Reading Mutations in a Nanobody Against a HoxA-like Transcriptional Regulator

The target is a HoxA-like transcriptional regulator from Halobacteria; the sequence may be one domain of it. The binder is a nanobody of 124 residues, and both chains are numbered sequentially from their first residue.

Target sequence: MENSHEGNAGPTVLVVDDEQELADLYADYIEDRYTVLTAYSGPAALEKLSTDVDVVLLDRRMPELSGDEVLERIRASDADCRVVFVTAVDPGPDTIDLPFDDYLVKPVDRSTVVDAIERMLHRNTYDERLMEVVNLASRMATLESKMDIEELEDSDEYVALRKRLADLRSETGLDGLEDDIYSELTAEKMRVLLD

Starting nanobody sequence: QVQLQESGGGLVQTGGSLRLSCKASGRTSSITNTAWSRQAPGKQREFVASINVDSGRAYYSGSVKGRFTVSRDNAKETVYLQMNDLKPEDSAVYYCAALVRSPVLSGYRFSSYWGRGTQVTVSS

The predicted pose of the binder on its target:
């Protein structure tokens, strides 16, 4: 399967699934945004793996070489890519120790696939900043539970936390949360952490 | 979000026992599995044991089967790893991890959360 968007400067995604129609469907979902490679087997995936691949969408159950085995070989190599399982197989007893970056259970639609890729491409910066936002919000809530409005306004700690939180929201795009493709997942994480 | 805090690590002599604890906090109702993994210096992280939250069924790596027992106290949101007959090769940082299921528009997403680890050192 050829990438119809050669010359596109976007990140490279390798789609791996032995069900050819499904691999091609996922490629169609995302080819307008990324450079897309497809592989219909584990061995083909390893042949196409290069330092240029940023994200791998990987089925777990494939003949010859399973997705679990492909993942282990990726991690033993010099490849520095994110691996998202996209599979009908529910996690089993030792799945958590497999070194995947994300795990999606089929069926998945276009938005779910795109969201997973976007999380992988921004994960270190976005996730780190999101965790700091949550931590700052928690510290502010603690002070708010202990102080009235006059005490809060005079608290150097509270003022600094509020400023840092505002700066981080601007940096992460949380002020425009409703329009961000990550917004629903980010908001759910925030609600869970702040509740 | 789920936070995990391990405790119970330390120094123990060969043949001794330790019990590690992993306390979960936050939105723990979405946890499907809790696991223990370990990493010795210069080695890859390896699976030790896991427990399914709903069924209580436990699984063990071959290197620890028969010596280690994983268990869960649902009321305390705590998973334990009882380690008996410890050997120098069991020395490692032990990590607690939780597998969390989240619904998405079509299907489910699973994420892992990890603790900071606790050191276990077994002396000869």
């Amino acid at each position: 399967m050829e990438n119809s968007h050669e010359g596109n400067a976007g990140p490279t995604v390798l789609v791996v699934d032995d069900e050819q129609e499904l691999a091609d469907l996922y490629a169609d979902y995302i080819e307008d945004r990324y450079t897309v490679l497809t592989a219909y087997s584990g061995p083909a995936a390893l042949e196409k793996l290069s330092t240029d691949v940023d994200v791998v969408l990987l089925d777990r159950r494939m003949p010859e070489l399973s997705g679990d085995e492909v993942l282990e070989r990726i991690r033993a190599s010099d490849a520095d890519c994110r691996v998202v399982f996209v599979t009908a197989v529910d996690p089993g007893p030792d799945t958590i120790d497999l070194p995947f970056d994300d795990y999606l259970v089929k069926p998945v639609d276009r938005s779910t696939v795109v969201d997973a890729i976007e999380r992988m491409l921004h994960r270190n910066t976005y996730d780190e900043r999101l965790m700091e936002v949550v931590n700052l919000a928690s510290r502010m809530a603690t002070l708010e539970s202990k102080m009235d409005i006059e005490e809060l306004e005079d608290s150097d700690e509270y003022v600094a936390l509020r400023k840092r939180l505002a700066d981080l929201r601007s940096e992460t795009g949380l002020d425009g949360l409703e329009d961000d493709i990550y917004s629903e997942l980010t908001a759910e994480k925030m609600r869970v952490l702040l509740d | 979000q789920v936070q995990l805090q391990e405790s119970g690590g330390g120094l123990v002599q060969t043949g001794g026992s330790l019990r590690l604890s992993c306390k979960a906090s936050g939105r723990t109702s979405s946890i499907t599995n809790t696991a223990w993994s370990r990493q010795a210096p210069g080695k890859q992280r390896e699976f030790v044991a896991s427990i399914n939250v709903d069924s209580g069924r436990a699984y063990y790596s071959g290197s620890v089967k028969g010596r280690f027992t994983v268990s869960r106290d649902n009321a305390k949101e705590t998973v334990y790893l009882q380690m008996n007959d410890l050997k120098p090769e069991d020395s490692a940082v032990y990590y607690c991890a939780a597998l969390v299921r989240s619904p998405v528009l079509s299907g489910y997403r699973f994420s892992s959360y990890w603790g900071r680890g606790t050191q276990v050192t077994v002396s000869s």

Every structure and every outcome below is computed, not measured, so experiments could tell a different story.

The starting nanobody is modelled on a patch of the target that mixes non-polar residues with charged ones. On the non-polar side are the target's P91, P93, I96, L104 and V105, with the aromatic Y103 among them. The nanobody's A35 in CDR1 and A97 in CDR3 pack on I96, L99 packs on P91 and I96, and Y59 in CDR2 packs on P93, while S50 hydrogen-bonds to the backbone of P93. On the charged side, the framework residue R45 forms a salt bridge with the target's D97, which also takes a hydrogen bond from S37 and contacts F47. Deep in CDR3, Y108 and F110 pair backbone to backbone with V105 and Y103. Between them, R109 forms a salt bridge with D102, although the target's R119, of like charge, is close by.

Each variant below changes the template, meaning the best design so far. Before reading on from each set of mutations, try to guess how it fares.

Variant 1 is S50N + A98E + L99Q + F110V. In the template, S50 hydrogen-bonds to the backbone of P93, A98 only grazes I96, L99 packs on P91 and I96, and F110 packs on P91, Y103 and V105. The variant ranks far worse, and the template stands. The model cannot place it reliably, so no new contacts can be read. One likely reason is that polar Q99 and charged E98 suit the non-polar I96 poorly, but four mutations arrive together and none can be singled out.

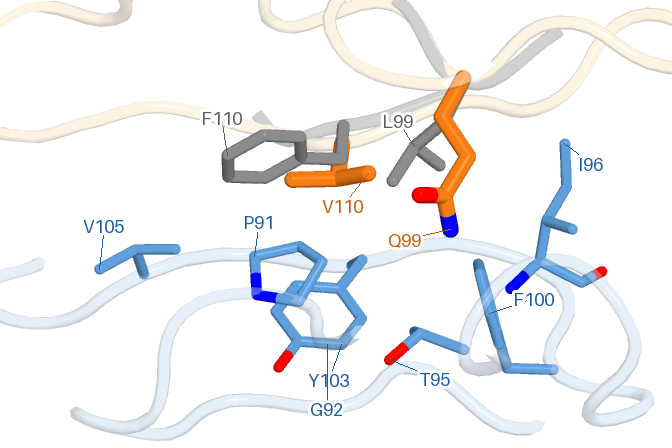
Close-up of F110V and L99Q, with the old side chains gray, the new ones orange and target residues including P91, I96, Y103 and V105 blue. Here and below, any dashes link polar atoms that lie close in one sampled model; some don't hold up in repeat predictions, and the text doesn't count them.

Variant 2 is Y59V + Y108V + R109W + F110Y. Here Y59 packs on P93, Y108 and F110 contribute their backbone pairing, and R109 holds its salt bridge with D102 while packing on L104 and R119. This combination is predicted to impair binding severely, so the template is kept. No trustworthy placement emerges. Tryptophan has no charge to offer D102, which may be part of the problem.

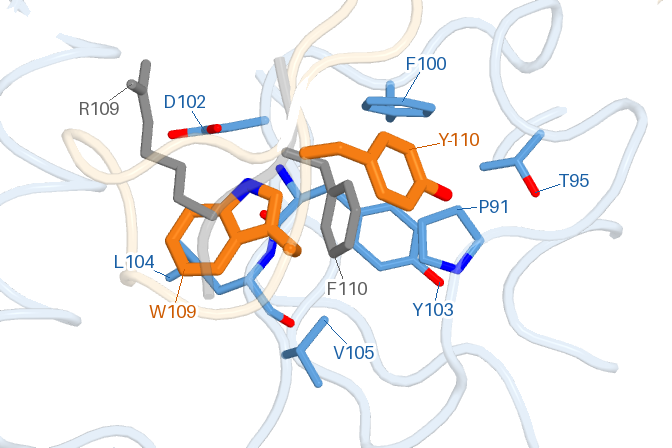
Close-up of R109W and F110Y beside target residues D102, Y103, L104 and V105.

Variant 3 is G107A + F110Y, a smaller step. G107 makes only slight contact with V105 and P107 of the target, and F110 sits against P91, Y103 and V105. The pair ranks worse, though not by the largest margin, and the template does not change. The complex is not modelled with confidence. Both mutations are modest, adding a methyl group and a hydroxyl, and the known contacts do not explain the drop.

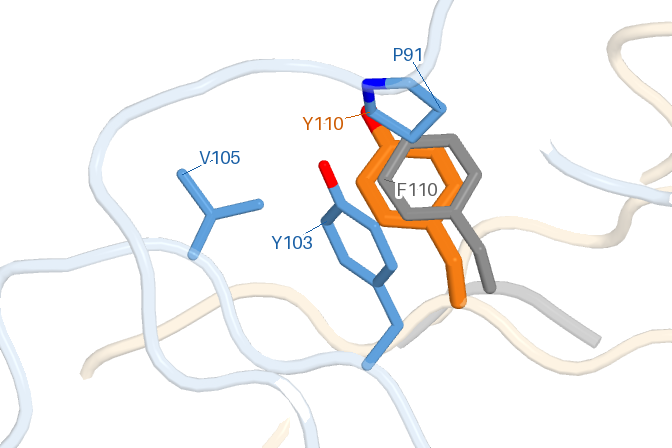
Close-up of F110Y with target residues P91, Y103 and V105.

Variant 4 is Y59L + S112A. Y59 packs on P93, and S112, near the end of CDR3, has only a light touch on I96. Binding is predicted to be far weaker, and the template remains in place. Again the new arrangement is uncertain. Leucine is still non-polar and S112 contributes little, so the contacts leave this large loss unexplained.

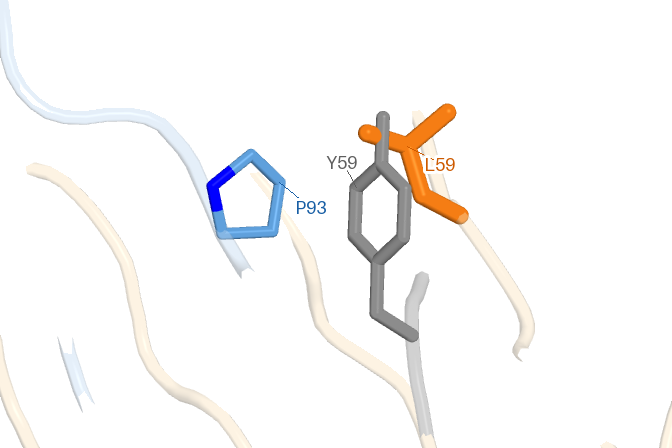
Close-up of Y59L with target residue P93.

Variant 5 is L99A + L105H + Y108F + R109P. L99 packs on P91 and I96, L105 brushes D109 and S111, Y108 pairs with the backbone of V105, and R109 bridges to D102. The variant ranks far worse and is dropped. Its pose is too uncertain to interpret. Proline at 109 cannot replace arginine's positive charge opposite D102, a plausible contributor among four changes.

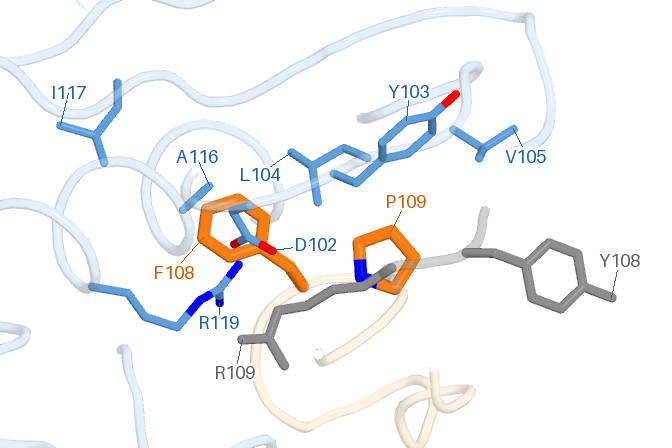
Close-up of R109P and Y108F with target residues including D102, L104, V105 and R119.

Variant 6 is P103R + L105I + Y108A + F110I. P103 has no steady contact with the target, L105 lies lightly against D109 and S111, and Y108 and F110 hold the backbone pairing, with F110 also packed on P91, Y103 and V105. The outcome is a large predicted loss, and the template carries on. Nothing firm can be said about the new contacts. Isoleucine at 110 is non-polar but not aromatic, which may suit the neighbourhood of Y103 less well.

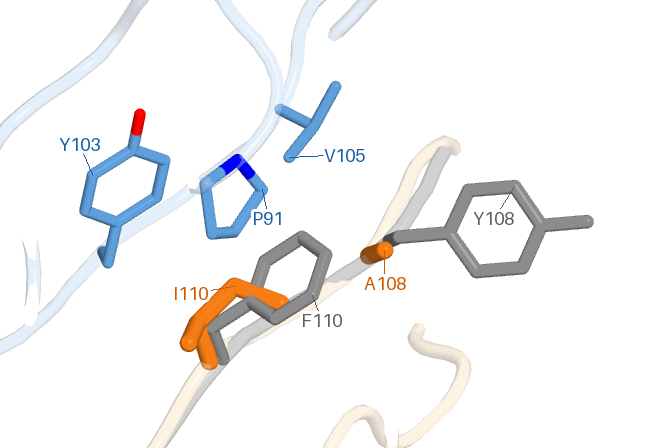
Close-up of F110I and Y108A with target residues P91, Y103 and V105.

Variant 7 is S50V + P103K + R109W + F110V. It replaces the serine that hydrogen-bonds to the backbone of P93, the proline without steady contact, the arginine bridging to D102 and the phenylalanine packed on P91, Y103 and V105. This set, too, ranks far worse, leaving the template as it was. The model offers no dependable pose. Loss of the charge facing D102 is again a reasonable suspect, though not an isolated one.

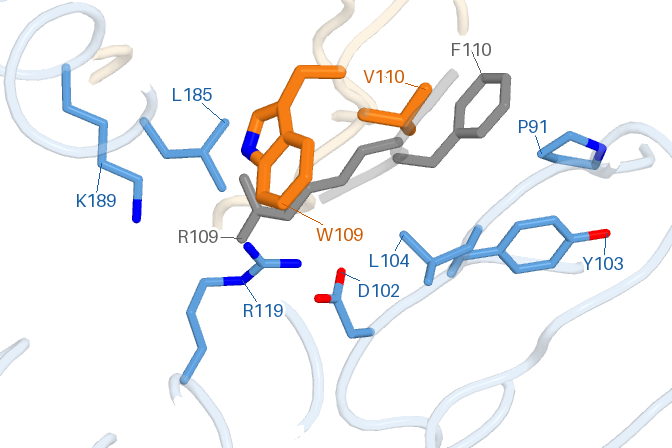
Close-up of R109W and F110V with target residues including P91, D102, Y103 and R119.

Variant 8 is G107S + Y108R + R109S + S111N. G107 has slight contact with V105 and P107, Y108 pairs with V105, R109 bridges to D102, and S111 just reaches D102. Binding is predicted to be much impaired, and the template is retained. The placement is unreliable. Serine at 109 is polar but uncharged, so it cannot restore the salt bridge; whether G107S helps or hurts is hidden by the other mutations.

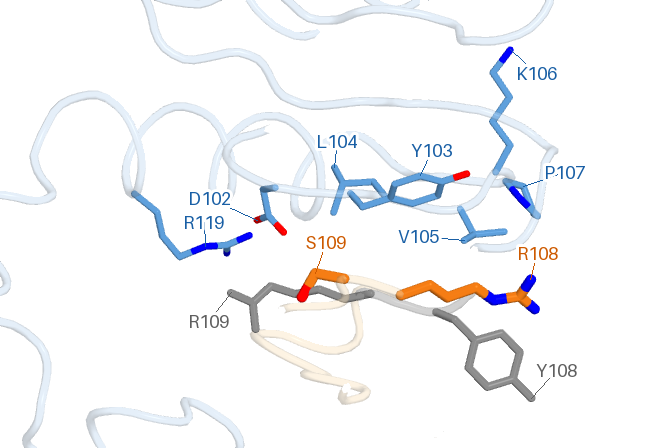
Close-up of R109S and Y108R with target residues including D102, L104, V105 and R119.

Variant 9 is S102T + S106L + G107S + S112Y, all in CDR3. S102 has no steady contact, S106 lightly touches P107, V108, D109 and T112, G107 does the same with V105 and P107, and S112 grazes I96. The variant ranks far better and becomes the template. The whole pose shifts. L106 now packs on P107 and D109, and S107 hydrogen-bonds to the backbone of V105. Y112 packs on T95, I96 and F100 and hydrogen-bonds to T95 and to the backbone of I96, while T102 still has no steady partner. Elsewhere, F47 trades D94 and D97 for I96, V104 packs on T112, L105 packs on D109, and S50 loses its hydrogen bond to P93. The gain probably owes something to tyrosine, which combines an aromatic ring with a polar hydroxyl, but the four mutations are not separated.

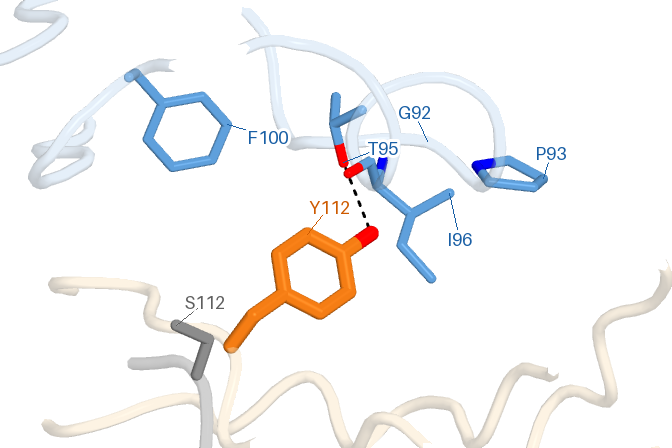
Close-up of S112Y with target residues including P93, T95, I96 and F100.

Variant 10 is G26N + Y59N + L106T + Y112I. G26 in CDR1 has no steady contact, Y59 packs on P93, L106 packs on P107 and D109, and Y112 makes the contacts just described. The result ranks far worse, so the template holds. This time the pose is readable. N26 still touches nothing steadily, and N59 still packs on P93. T106 has only faint contact with P107, V108 and D109, while I112 keeps I96 and F100 but loses T95 and both hydrogen bonds. F47 and A97 also come away from I96. Isoleucine has no polar group with which to replace tyrosine's hydrogen bonds, a likely part of the loss.

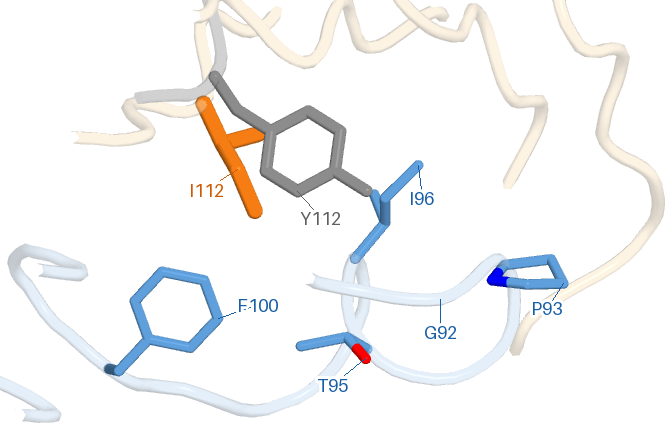
Close-up of Y112I with target residues including P93, T95, I96 and F100.

Variant 11 is L99I + V104T + L105A + F110Y. In the current template L99 packs on P91, V104 on T112 and L105 on D109, and F110 keeps its packing on P91, Y103 and V105 along with its backbone pairing. The variant is predicted to improve binding and becomes the template. I99 now packs on I96, T104 stays on T112, A105 only skims D109 and T112, and Y110 reproduces every contact of F110. A35 regains I96, while Y112 loses its hydrogen bond to that residue's backbone. Greater non-polar contact with I96 may account for some of the gain.

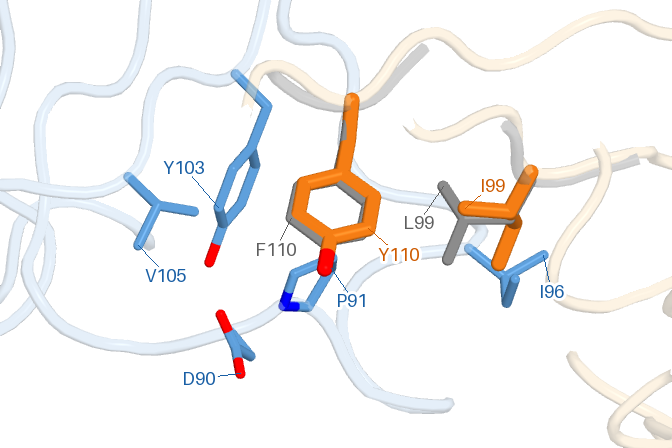
Close-up of F110Y and L99I with target residues including P91, I96, Y103 and V105.

Variant 12 is A35E + Y110L. A35 packs on I96, and Y110 packs on P91, Y103 and V105. The pair ranks far worse, and the template is unchanged. No clear pose results. A charged glutamate facing non-polar I96 is an unpromising exchange, though the loss of the aromatic ring at 110 could matter as well.

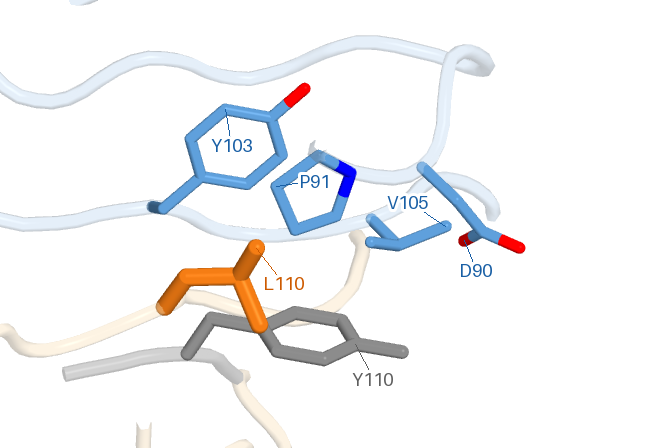
Close-up of Y110L with target residues including P91, Y103 and V105.

Variant 13 is I99N + Y110Q. I99 packs on I96, and Y110 occupies its place against P91, Y103 and V105. Predicted binding falls sharply, and the template survives. The contacts cannot be traced with any certainty. Both replacements put a polar amide where the surroundings are largely non-polar, which probably costs favourable packing.

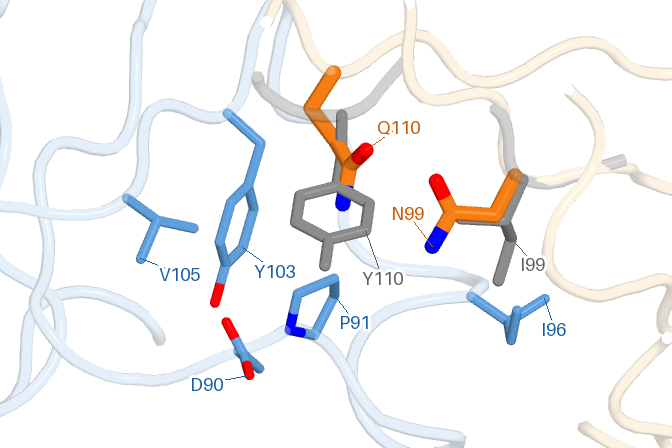
Close-up of Y110Q and I99N with target residues including P91, I96, Y103 and V105.

Variant 14 is Y59F + L106E + S107Y + Y110W. Y59 packs on P93, L106 on P107 and D109, S107 hydrogen-bonds to the backbone of V105, and Y110 packs on P91, Y103 and V105. The variant ranks far worse and is set aside. Its pose is not dependable. E106 brings a negative charge towards the target's D109, so repulsion is one plausible cause among several.

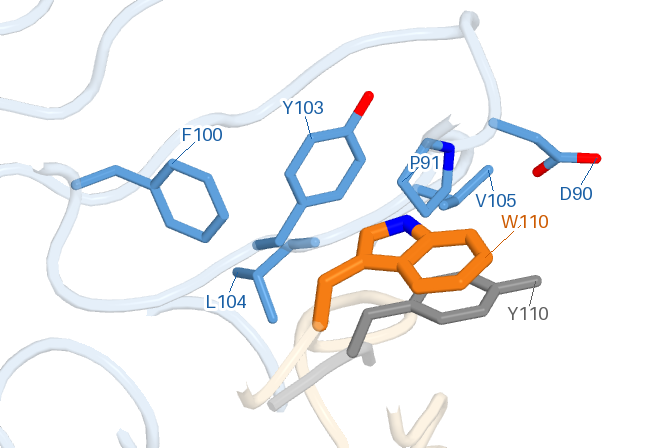
Close-up of Y110W with target residues including P91, Y103, L104 and V105.

Variant 15 is I99L + S107N + Y108M + Y110K. I99 packs on I96, S107 and Y108 both hydrogen-bond to the backbone of V105, Y108 through its own backbone, and Y110 packs on P91, Y103 and V105. A large predicted loss follows, and the template is kept. The model does not settle on a credible arrangement. Lysine's charge at 110 is a poor match for P91 and V105, which may weigh more than the mild change from isoleucine to leucine.

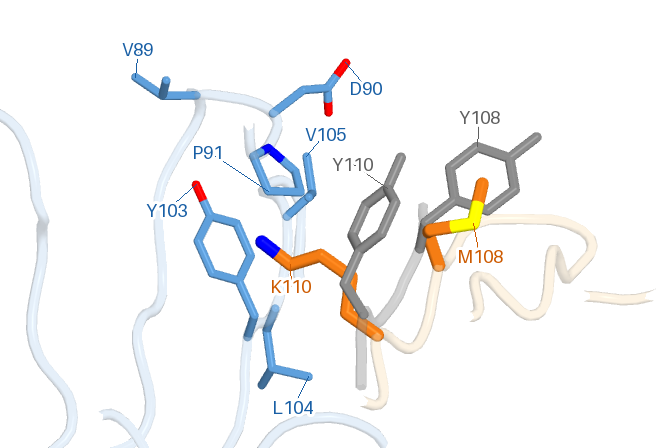
Close-up of Y110K and Y108M with target residues including P91, Y103 and V105.

Variant 16 is Y59N + I99T + R109L + Y110Q. The template residues pack on P93 (Y59), on I96 (I99) and on P91, Y103 and V105 (Y110), while R109 bridges to D102 and packs on D102, L104 and R119. The set ranks far worse, and the template does not move. New contacts remain unresolved. Leucine could still pack on L104 but cannot pair with the charge of D102, a likely weakness.

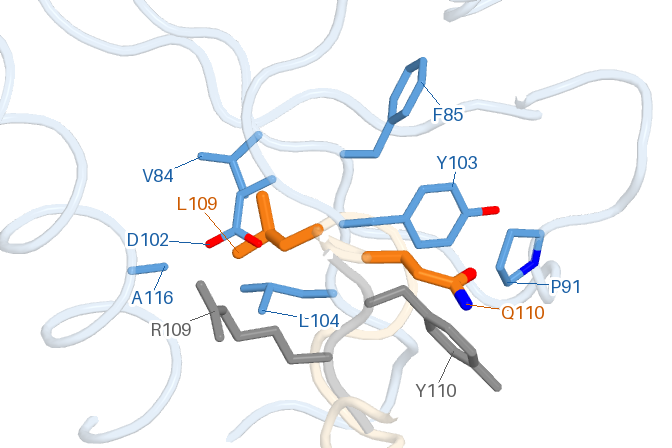
Close-up of R109L and Y110Q with target residues including P91, D102, Y103 and L104.

Variant 17 is Y59T + Y110F. Y59 packs on P93, and Y110 packs on P91, Y103 and V105 while pairing with Y103's backbone. The variant ranks better and becomes the template. T59 still packs on P93, and F110 repeats all of Y110's contacts, so the two sites themselves do not explain the gain. Elsewhere, S29 in CDR1 gains a hydrogen bond to R164 and T102 packs on E132, although R27 now lies near the like-charged R164. The added polar contact at S29 may help.

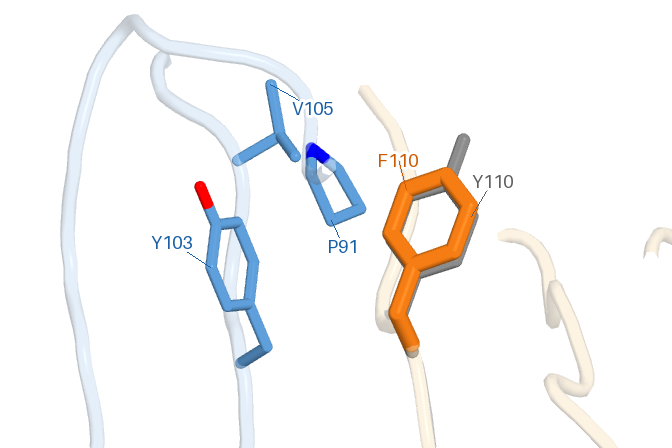
Close-up of Y110F, with the old nanobody laid onto the new pose, and target residues P91, Y103 and V105.

Variant 18 is T104F + R109K. T104 packs on T112, and R109 bridges to D102 while packing on D102, L104 and R119. The variant is predicted to bind far less well, and the template stays. Its pose is not reliable. Lysine keeps the positive charge, so loss of charge cannot be the explanation; whether the fault lies at 109, at 104 or in both is unresolved.

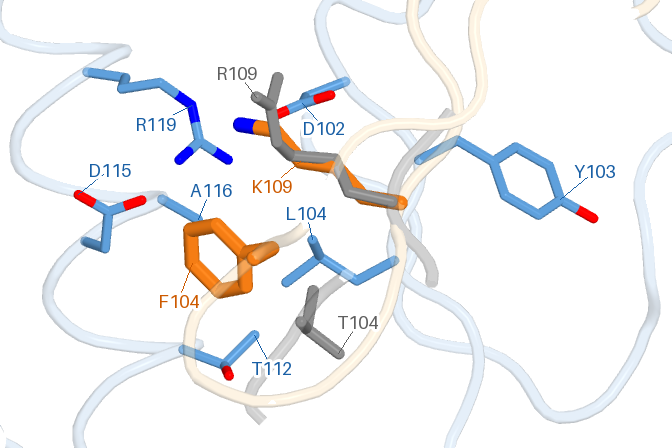
Close-up of R109K and T104F with target residues including D102, L104, T112 and R119.

The best design overall is therefore variant 17, predicted to rank far better than the start. It differs from the start by Y59T, L99I, S102T, V104T, L105A, S106L, G107S and S112Y; position 110 has gone from phenylalanine to tyrosine and back.

Final nanobody sequence: QVQLQESGGGLVQTGGSLRLSCKASGRTSSITNTAWSRQAPGKQREFVASINVDSGRATYSGSVKGRFTVSRDNAKETVYLQMNDLKPEDSAVYYCAAIVRTPTALSYRFSYYWGRGTQVTVSS

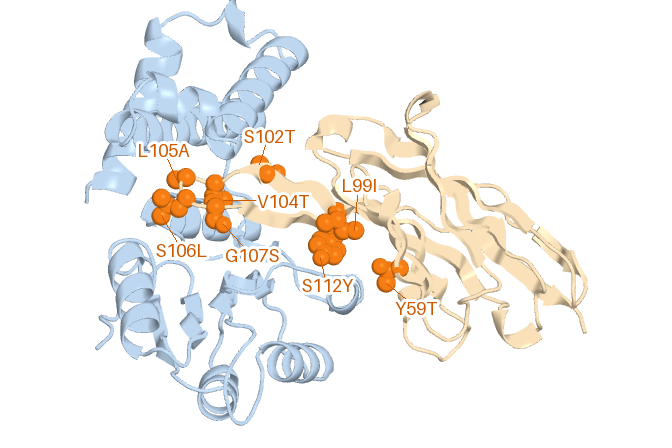
The whole final complex, with the target pale blue, the nanobody pale orange and the side chains that differ from the start as orange spheres.

What does this target want from a binder? The predictions favor CDR3 as the core of the interface, lying along the target's Y103 and V105. At 110 they favor an aromatic residue: phenylalanine and tyrosine both appear in successful templates with the same contacts, while V, I, L, Q, K and the larger aromatic W appear only in losing combinations. At 109 they favor arginine, opposite D102; W, P, S, L and even K all accompany large losses, though never alone. Y108 is also best left in place, but its backbone makes the key hydrogen bond, so the side chain's role is less certain.

Around I96, the predictions favor small or medium non-polar side chains: alanine at 35 and isoleucine at 99, with polar or charged replacements best avoided. Tyrosine at 112 suits the mixed surface of T95, I96 and F100, where alanine and isoleucine fare badly in company. Leucine at 106 packs on P107 and D109, and an acid there is a risk. Serine at 107 can hydrogen-bond to V105's backbone, yet it also appears in a losing set, so its benefit depends on context or on its partners. Position 59 accepts threonine against P93, but other replacements there came only with losses.

At the edges, S37 and R45 reach D97 and were never varied, so keeping them is prudent rather than proven. In the final model, S29 and S30 hydrogen-bond to R164, and P103 packs on E132 and L136; arginine and lysine at 103 occur only in losing sets. Overall, the predictions favor matching non-polar to non-polar and positive to negative, while preserving the CDR3 backbone pairing. Because nearly all these mutations were tested in groups, each lesson is a guide for the next design, not a settled rule.